The target is a type II haloacid dehalogenase: MTTTKWLTFDCYGTLIDWRSGMTAALTTVAGPDATQLLTEYHHHEPVVQNEHPEWTYRAVLAEALRRAAHECDISLDEDGADVLGRTLPGWPLFPDTNEALRELKAKGYQLGILSNVDREALLQTLTGFDVDFDEIVTSSDIGSYKPAPPHFETFQKLSGVENADWIHVACSWFHDVEPADRHGIRSIYINREGTSHPTDLAAAVLPDLVTLNTVADQLFGNSD

The starting design is an 84-residue minibinder: SLVEKYGRPPGDGEKAELRKIIERLIQLKKESAARNKGNEAAYNQDLTDIGVLSRAMNSLMDPNISDKQRKILLDILQEYYDAA

Predicted starting complex, target first:
């Protein structure tokens, strides 16, 4: 008898190519300055999110972009400030996303999402996916952002999953690998951008999703 | 018990009743979270409870929910209901 195994995913950066999506969106409002604006945006997004943990992600995106534009002397109207939130549902999947998820479902894995995003926007993003997710927890469901514990705790209560039967898959060390470790579950770190990271919290480090199904099988094969 | 009253597919009035019950439970947890802002563990527990209740409400309002899932979620909801 086999127990149900779960893989939970961060979405934007792991399954969805947020960098391509943001760059295209920012080009529409800043033209050649889009790269500079995106760089400055990343300084502000964590600050706004930390200051306003109860805000919708759309509001966090807009305020962080307003601050970044101010620092860059770029003029934005209200429509321009909202460009990231407005376009987020249409940001592209990575080329490997759908195949990796199909392979996992074919092997009988349950799939979940734990994401710092508004639920309505995520549901629109998911229309581009070839599989359904079996449980989804968003920051808007809770009123809290990762790395705070409630994403992991809410998911566990709803799914009933035991820690040994659960692996979290994500591209963020701070938002995902660290809180997964604190919750007592294994993680697979997806390091698409070659970011430096500590050496010992993740059970595996992969450059993308291409071998995820094999690595998941290996990690679960010794947990029965 | 909530399973006895709501365990079968509900009509519109029963859905509205159930939504009001869950919304009241969420409101109580929001008030608790506001009181607990200086206590990180209690605050995060209140937010987890809000997340569970919010997800349960969305699922119970979905017309395509299976009878099995409905009963599981009503059992979870019963825990919060009894504690209130």
């Amino acid at each position: 008898m086999t127990t149900t195994k779960w893989l939970t995913f961060d979405c934007y950066g792991t399954l969805i190519d947020w960098r391509s999506g943001m760059t295209a969106a920012l080009t529409t409002v800043a033209g050649p300055d889009a790269t500079q604006l995106l760089t400055e945006y990343h300084h502000h997004e964590p600050v706004v999110q930390n200051e306003h943990p109860e805000w919708t992600y759309r509001a966090v995106l807009a305020e962080a972009l307003r601050r970044a534009a101010h620092e860059c002397d770029i003029s934005l109207d209200e429509d321009g400030a909202d460009v990231l939130g407005r376009t987020l549902p249409g940001w592209p999947l990575f080329p490997d996303t759908n195949e990796a998820l199909r392979e996992l479902k074919a092997k009988g894995y349950q799939l979940g999402i734990l994401s710092n995003v508004d639920r309505e926007a995520l549901l629109q993003t998911l229309t581009g996916f070839d599989v359904d997710f079996d449980e989804i927890v968003t920051s808007s469901d809770i009123g809290s952002y990762k790395p705070a514990p409630p994403h992991f705790e809410t998911f566990q209560k709803l799914s009933g999953v035991e820690n040994a039967d659960w692996i979290h898959v994500a591209c963020s060390w701070f938002h995902d690998v660290e809180p997964a470790d604190r919750h007592g579950i294994r993680s697979i770190y997806i390091n698409r951008e070659g970011t430096s990271h500590p050496t010992d919290l993740a059970a595996a480090v992969l450059p993308d999703l291409v071998t995820l199904n094999t690595v998941a099988d290996q990690l679960f094969g010794n947990s029965d | 018990s909530l399973v006895e009253k709501y365990g079968r597919p509900p009509g519109d009035g029963e859905k509205a009743e159930l939504r009001k019950i869950i919304e009241r439970l969420i409101q109580l947890k929001k008030e608790s979270a506001a009181r607990n802002k200086g206590n990180e563990a209690a605050y995060n527990q209140d937010l987890t409870d809000i997340g569970v209740l919010s997800r349960a409400m969305n699922s119970l309002m979905d017309p395509n929910i299976s009878d099995k899932q409905r009963k599981i979620l009503l059992d979870i909801l019963q825990e919060y209901y009894d504690a209130a």

The binder lays its third helix across a patch of the target that mixes charged and nonpolar side chains. Binder residues N44 and L47 rest on the target's P150, while T48 and V52 follow the target helix carrying E153, T154 and K157. Further along, the binder's R55 reaches in among the target's R119, E135, I136, D141 and L158.

None of these binders was made or tested; every structure and binding effect is a prediction.

## Variant 1: R55P

As for R55P, the binder ends up with far worse predicted binding than the starting design. The arginine forms a salt bridge with the target's E135, hydrogen-bonds to the backbone of I136 and lies against R119, D141 and L158. With proline, no reliable binding arrangement emerges. Proline lacks the backbone NH that a helix relies on, so it probably distorts helix 3 as well as removing those contacts. The starting design remains the current lead.

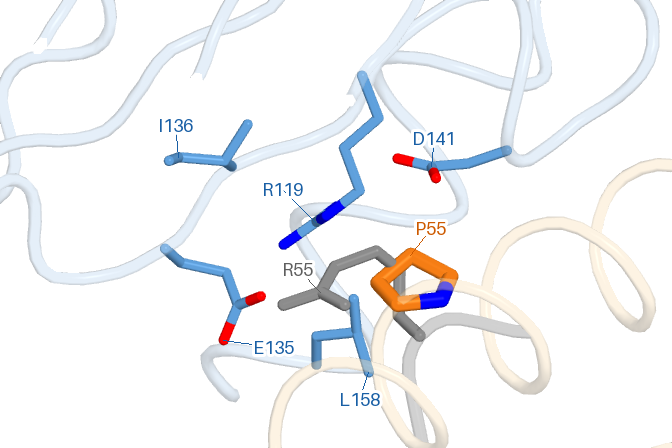
R55P near target residues R119, E135, I136, D141 and L158, with the old side chain in gray, the new one in orange and the target's residues in blue. These views use one predicted model apiece and draw its polar contacts as dashes; the description keeps to bonds found in a majority of the models.

## Variant 2: T48S

Here's the takeaway for T48S: predicted binding deteriorates sharply. This helix 3 threonine sits against the target's E153, hydrogen-bonds to it and makes a backbone hydrogen bond with T154. Serine keeps the hydroxyl, yet the binder can no longer be placed with confidence. Threonine's methyl group may help fill the space and aim the hydroxyl. T48 stays.

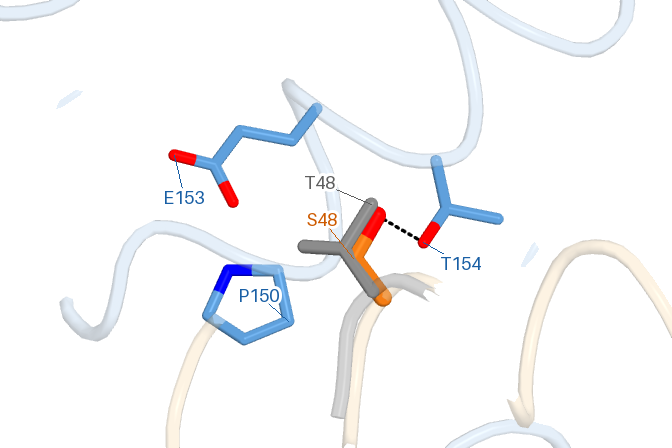
T48S beside the target's P150, E153 and T154.

## Variant 3: L47K

With L47K, the modelled complex seems more tightly bound. Leucine at this helix 3 position touches only the target's P150. Lysine keeps that contact and extends along the target's I142, G143 and S144, forming a salt bridge with E54 and a hydrogen bond to the G143 backbone. Nearby, binder Y43 gains a hydrogen bond to target E54, and binder I50 settles against target I142.

Lysine likely suits this spot because its carbon chain covers nonpolar surface while its charged tip finds polar partners. The L47K design becomes the current lead.

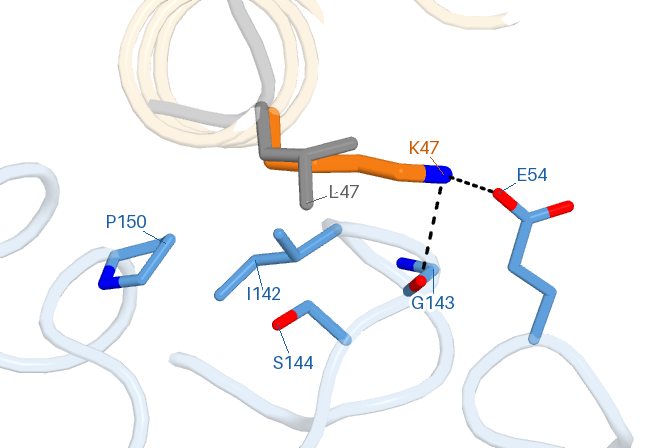
L47K among the target's E54, I142, G143, S144 and P150.

## Variant 4: S54P

As for S54P, the binder is predicted to bind far worse than the current lead. The serine lies against the target's D141, whereas the proline variant has no dependable fit on the target. Disruption of helix 3 is again the likely cause, and the mutation is dropped.

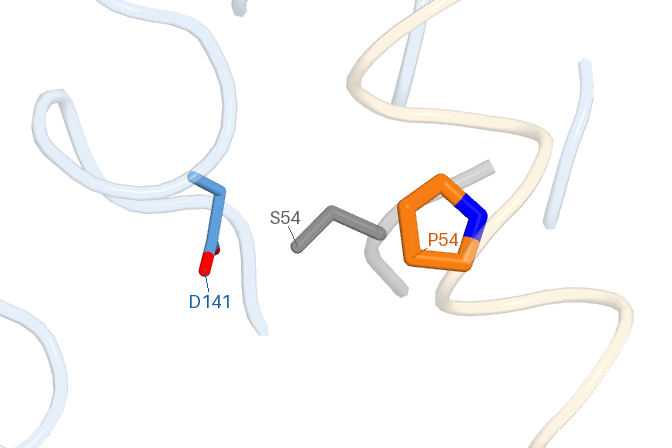
S54P next to the target's D141.

## Variant 5: Q69R

The takeaway for Q69R is that computed binding deteriorates badly. Q69 sits in the binder's helix 4 and has no consistent contact with the target, yet arginine there leaves the binder's placement uncertain. The contacts don't explain this result. The current lead keeps Q69.

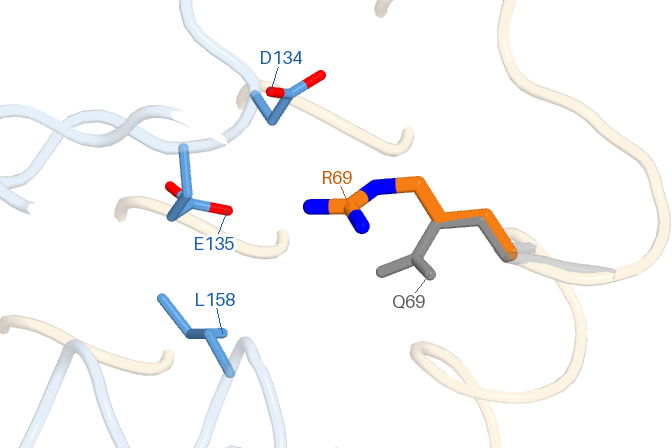
Q69R laid onto the earlier design's pose, with the target's D134, E135 and L158.

## Variant 6: N58H

With N58H, the predicted complex seems much more loosely bound. The asparagine, on helix 3, only grazes the target's R119 and D141, and histidine grazes R119 alone. Further away, binder K47 loses its packing against target E54 and I142. The rigid ring may nudge the helix out of position, though the local change is small for so large a loss. N58 is retained.

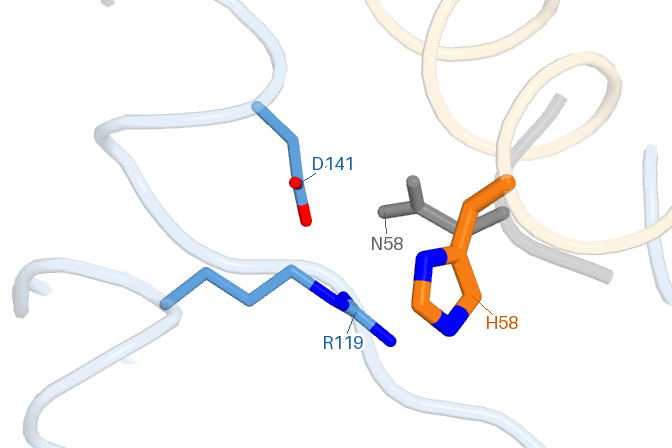
N58H beside the target's R119 and D141.

## Variant 7: R55V

As for R55V, the binder ends up binding better in the prediction. Valine gives up the salt bridge to the target's E135 and the hydrogen bond to its I136 backbone, but still nestles against D141 and L158. It also removes a positive charge from beside the target's R119. Elsewhere, binder T48 gains contact with target P150 and binder S54 hydrogen-bonds to the target's D141 backbone, while binder K47 loses its packing against target S144.

Relief of charge repulsion, perhaps with a better-seated helix, appears to outweigh the lost polar bonds. The current lead is now L47K+R55V.

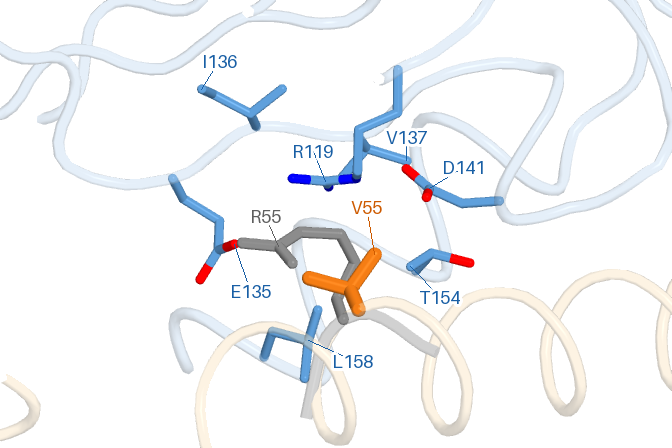
R55V among the target's R119, E135, I136, D141 and L158.

## Variant 8: D67N

Here's the takeaway for D67N: predicted binding holds steady. Neither aspartate nor asparagine at this helix 4 position makes lasting contact with the target. Binder N44 loses a contact with target P149, apparently at little cost. The mutation is not carried forward.

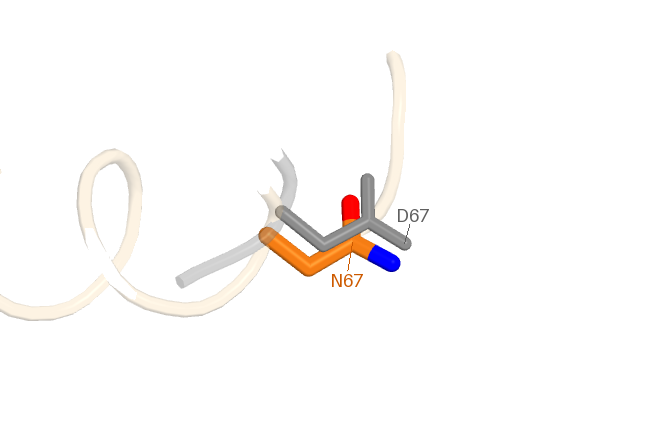
D67N, with no target residue close enough to draw.

## Variant 9: N39D

With N39D, the modelled complex seems about as tightly bound as before. This binder loop residue doesn't engage the target in either form, which is probably why the added negative charge matters little. The current lead is unchanged.

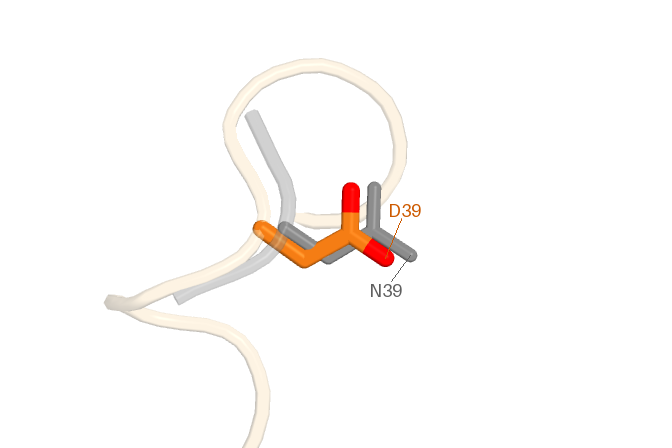
N39D, with no target residue near enough to appear.

## Variant 10: S54V

As for S54V, the binder is expected to bind about as well as before. Valine still leans on the target's D141 but cannot make serine's hydrogen bond to its backbone. That bond therefore looks dispensable, which supports the idea that proline's problem here is helix geometry. The current lead keeps S54.

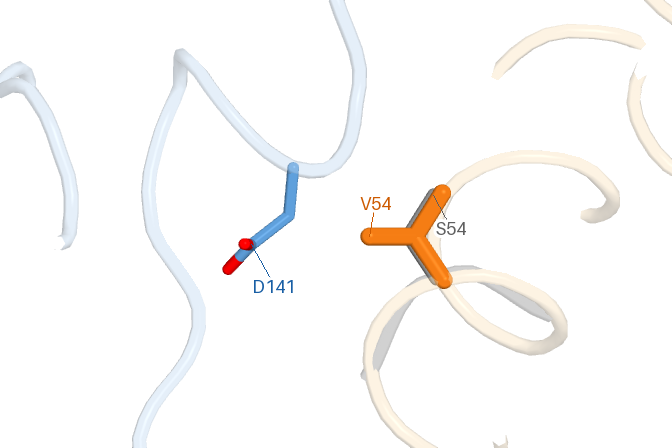
S54V next to the target's D141.

## Variant 11: K47T

The takeaway for K47T is that computed binding deteriorates. Threonine merely brushes the target's I142, S144 and P150. The salt bridge to target E54 and the hydrogen bond to the G143 backbone disappear, as does binder Y43's hydrogen bond to E54. Taken with the original leucine, this suggests that the position benefits from both reach and a positive tip. K47 stays.

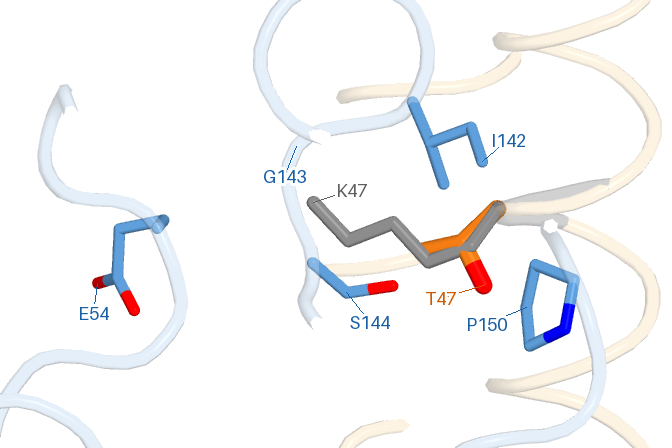
K47T among the target's E54, I142, G143, S144 and P150.

## Variant 12: N58K

With N58K, the predicted complex seems about as tightly bound as the current lead. Where asparagine makes only glancing contact, lysine forms a salt bridge with the target's D141, but it also lies against the positively charged R119. Attraction and repulsion may roughly cancel, and lysine's flexibility could explain why it is tolerated where histidine is not. The mutation is not kept.

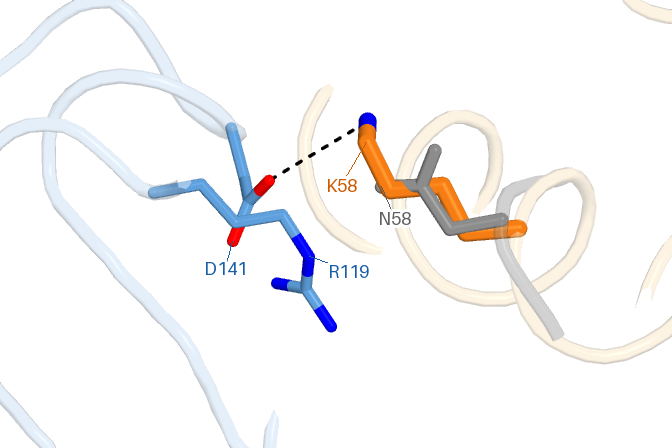
N58K beside the target's R119 and D141.

## Variant 13: I76Y

As for I76Y, the binder ends up with weaker predicted binding. Both side chains reach from helix 4 to rest against the target's K157, so the contacts offer no clear explanation. The larger aromatic ring may simply fit less comfortably. I76 remains.

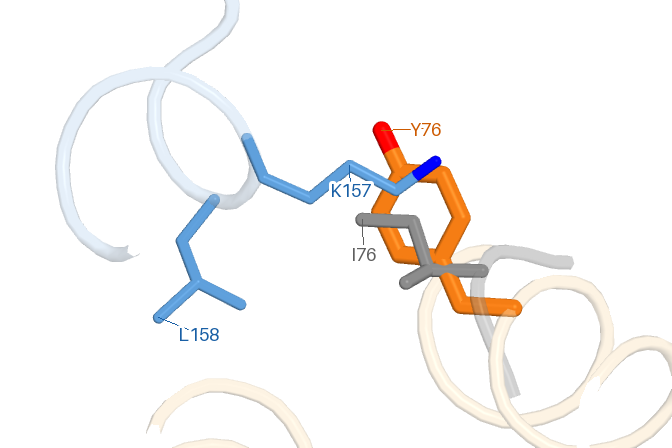
I76Y near the target's K157 and L158.

## Variant 14: V55K

Here's the takeaway for V55K: modelled binding deteriorates. Lysine keeps valine's contacts with the target's D141 and L158 and restores the E135 salt bridge and I136 backbone hydrogen bond seen with arginine. Binder K47 also regains its contact with target S144. But a positive charge is back beside the target's R119.

Both long, basic residues trail valine here despite their extra bonds, suggesting that their charge or bulk costs more than those bonds return. V55 stays.

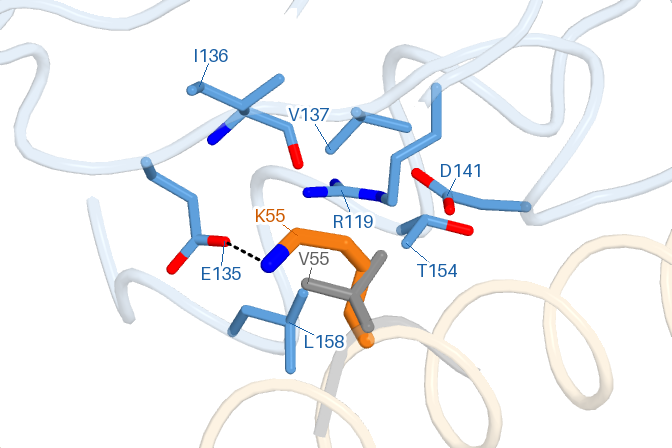
V55K among the target's R119, E135, I136, D141 and L158.

## Variant 15: T48R

With T48R, the computed complex seems far more loosely bound. In the current lead, threonine tucks against the target's P150 and E153, with a hydrogen bond to E153 and a backbone one to T154. Arginine could in principle pair with E153, but no convincing bound arrangement appears. It is probably too large for the space, and T48 is retained.

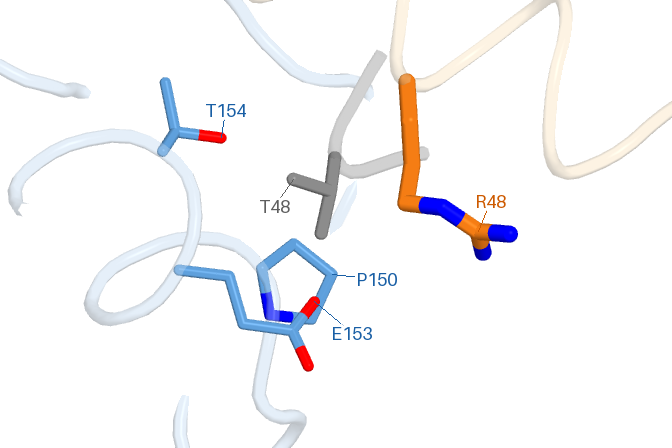
T48R beside the target's P150, E153 and T154.

## Variant 16: T48L

As for T48L, the binder is predicted to bind far worse, with no well-defined position on the target. Leucine is bulkier than threonine and has no hydroxyl to offer the target's E153. Alongside serine and arginine, it suggests that this position needs both threonine's compact, branched shape and its hydrogen bonding. The mutation is dropped.

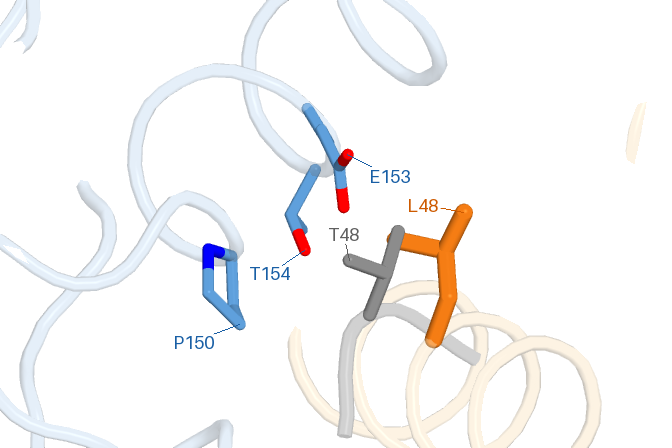
T48L beside the target's P150, E153 and T154.

## What this target wants

The best design overall is L47K+R55V, with a confidently modelled interface and far better predicted binding than the start.

Its sequence is: SLVEKYGRPPGDGEKAELRKIIERLIQLKKESAARNKGNEAAYNQDKTDIGVLSVAMNSLMDPNISDKQRKILLDILQEYYDAA

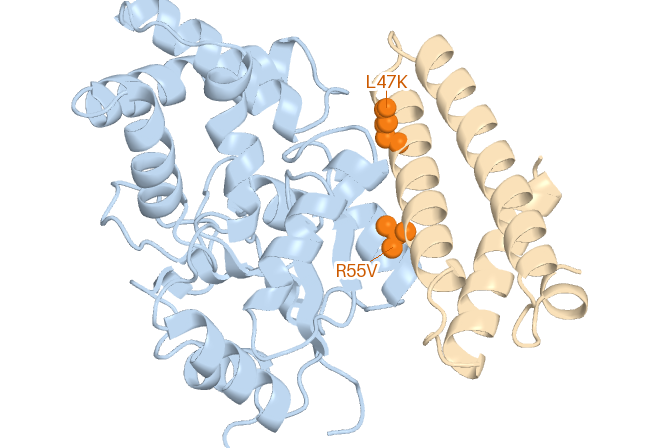
The whole final complex, with the target in pale blue, the binder in pale orange and the side chains changed by L47K+R55V as orange spheres.

The predictions favor an interface carried by the binder's helix 3, especially positions 47, 48 and 55. Position 47 does best with a long, positive lysine that reaches the target's E54 and G143 backbone. Position 48 calls for threonine against the target's P150, E153 and T154. Position 55 prefers a compact, uncharged valine against the target's D141 and L158.

Binder residues Y43, N44, I50, V52 and S54 fill out that face, with valine also tolerated at 54. From helix 4, I76 lies against the target's K157 while E79 forms a salt bridge with it.

The predictions argue against proline in helix 3, replacing T48, and long basic residues at 55 beside the target's R119. They also disfavor histidine at 58, arginine at 69 and tyrosine at 76, for less clear reasons. On this surface, a new salt bridge looks most useful when it doesn't bring the binder up against a like charge.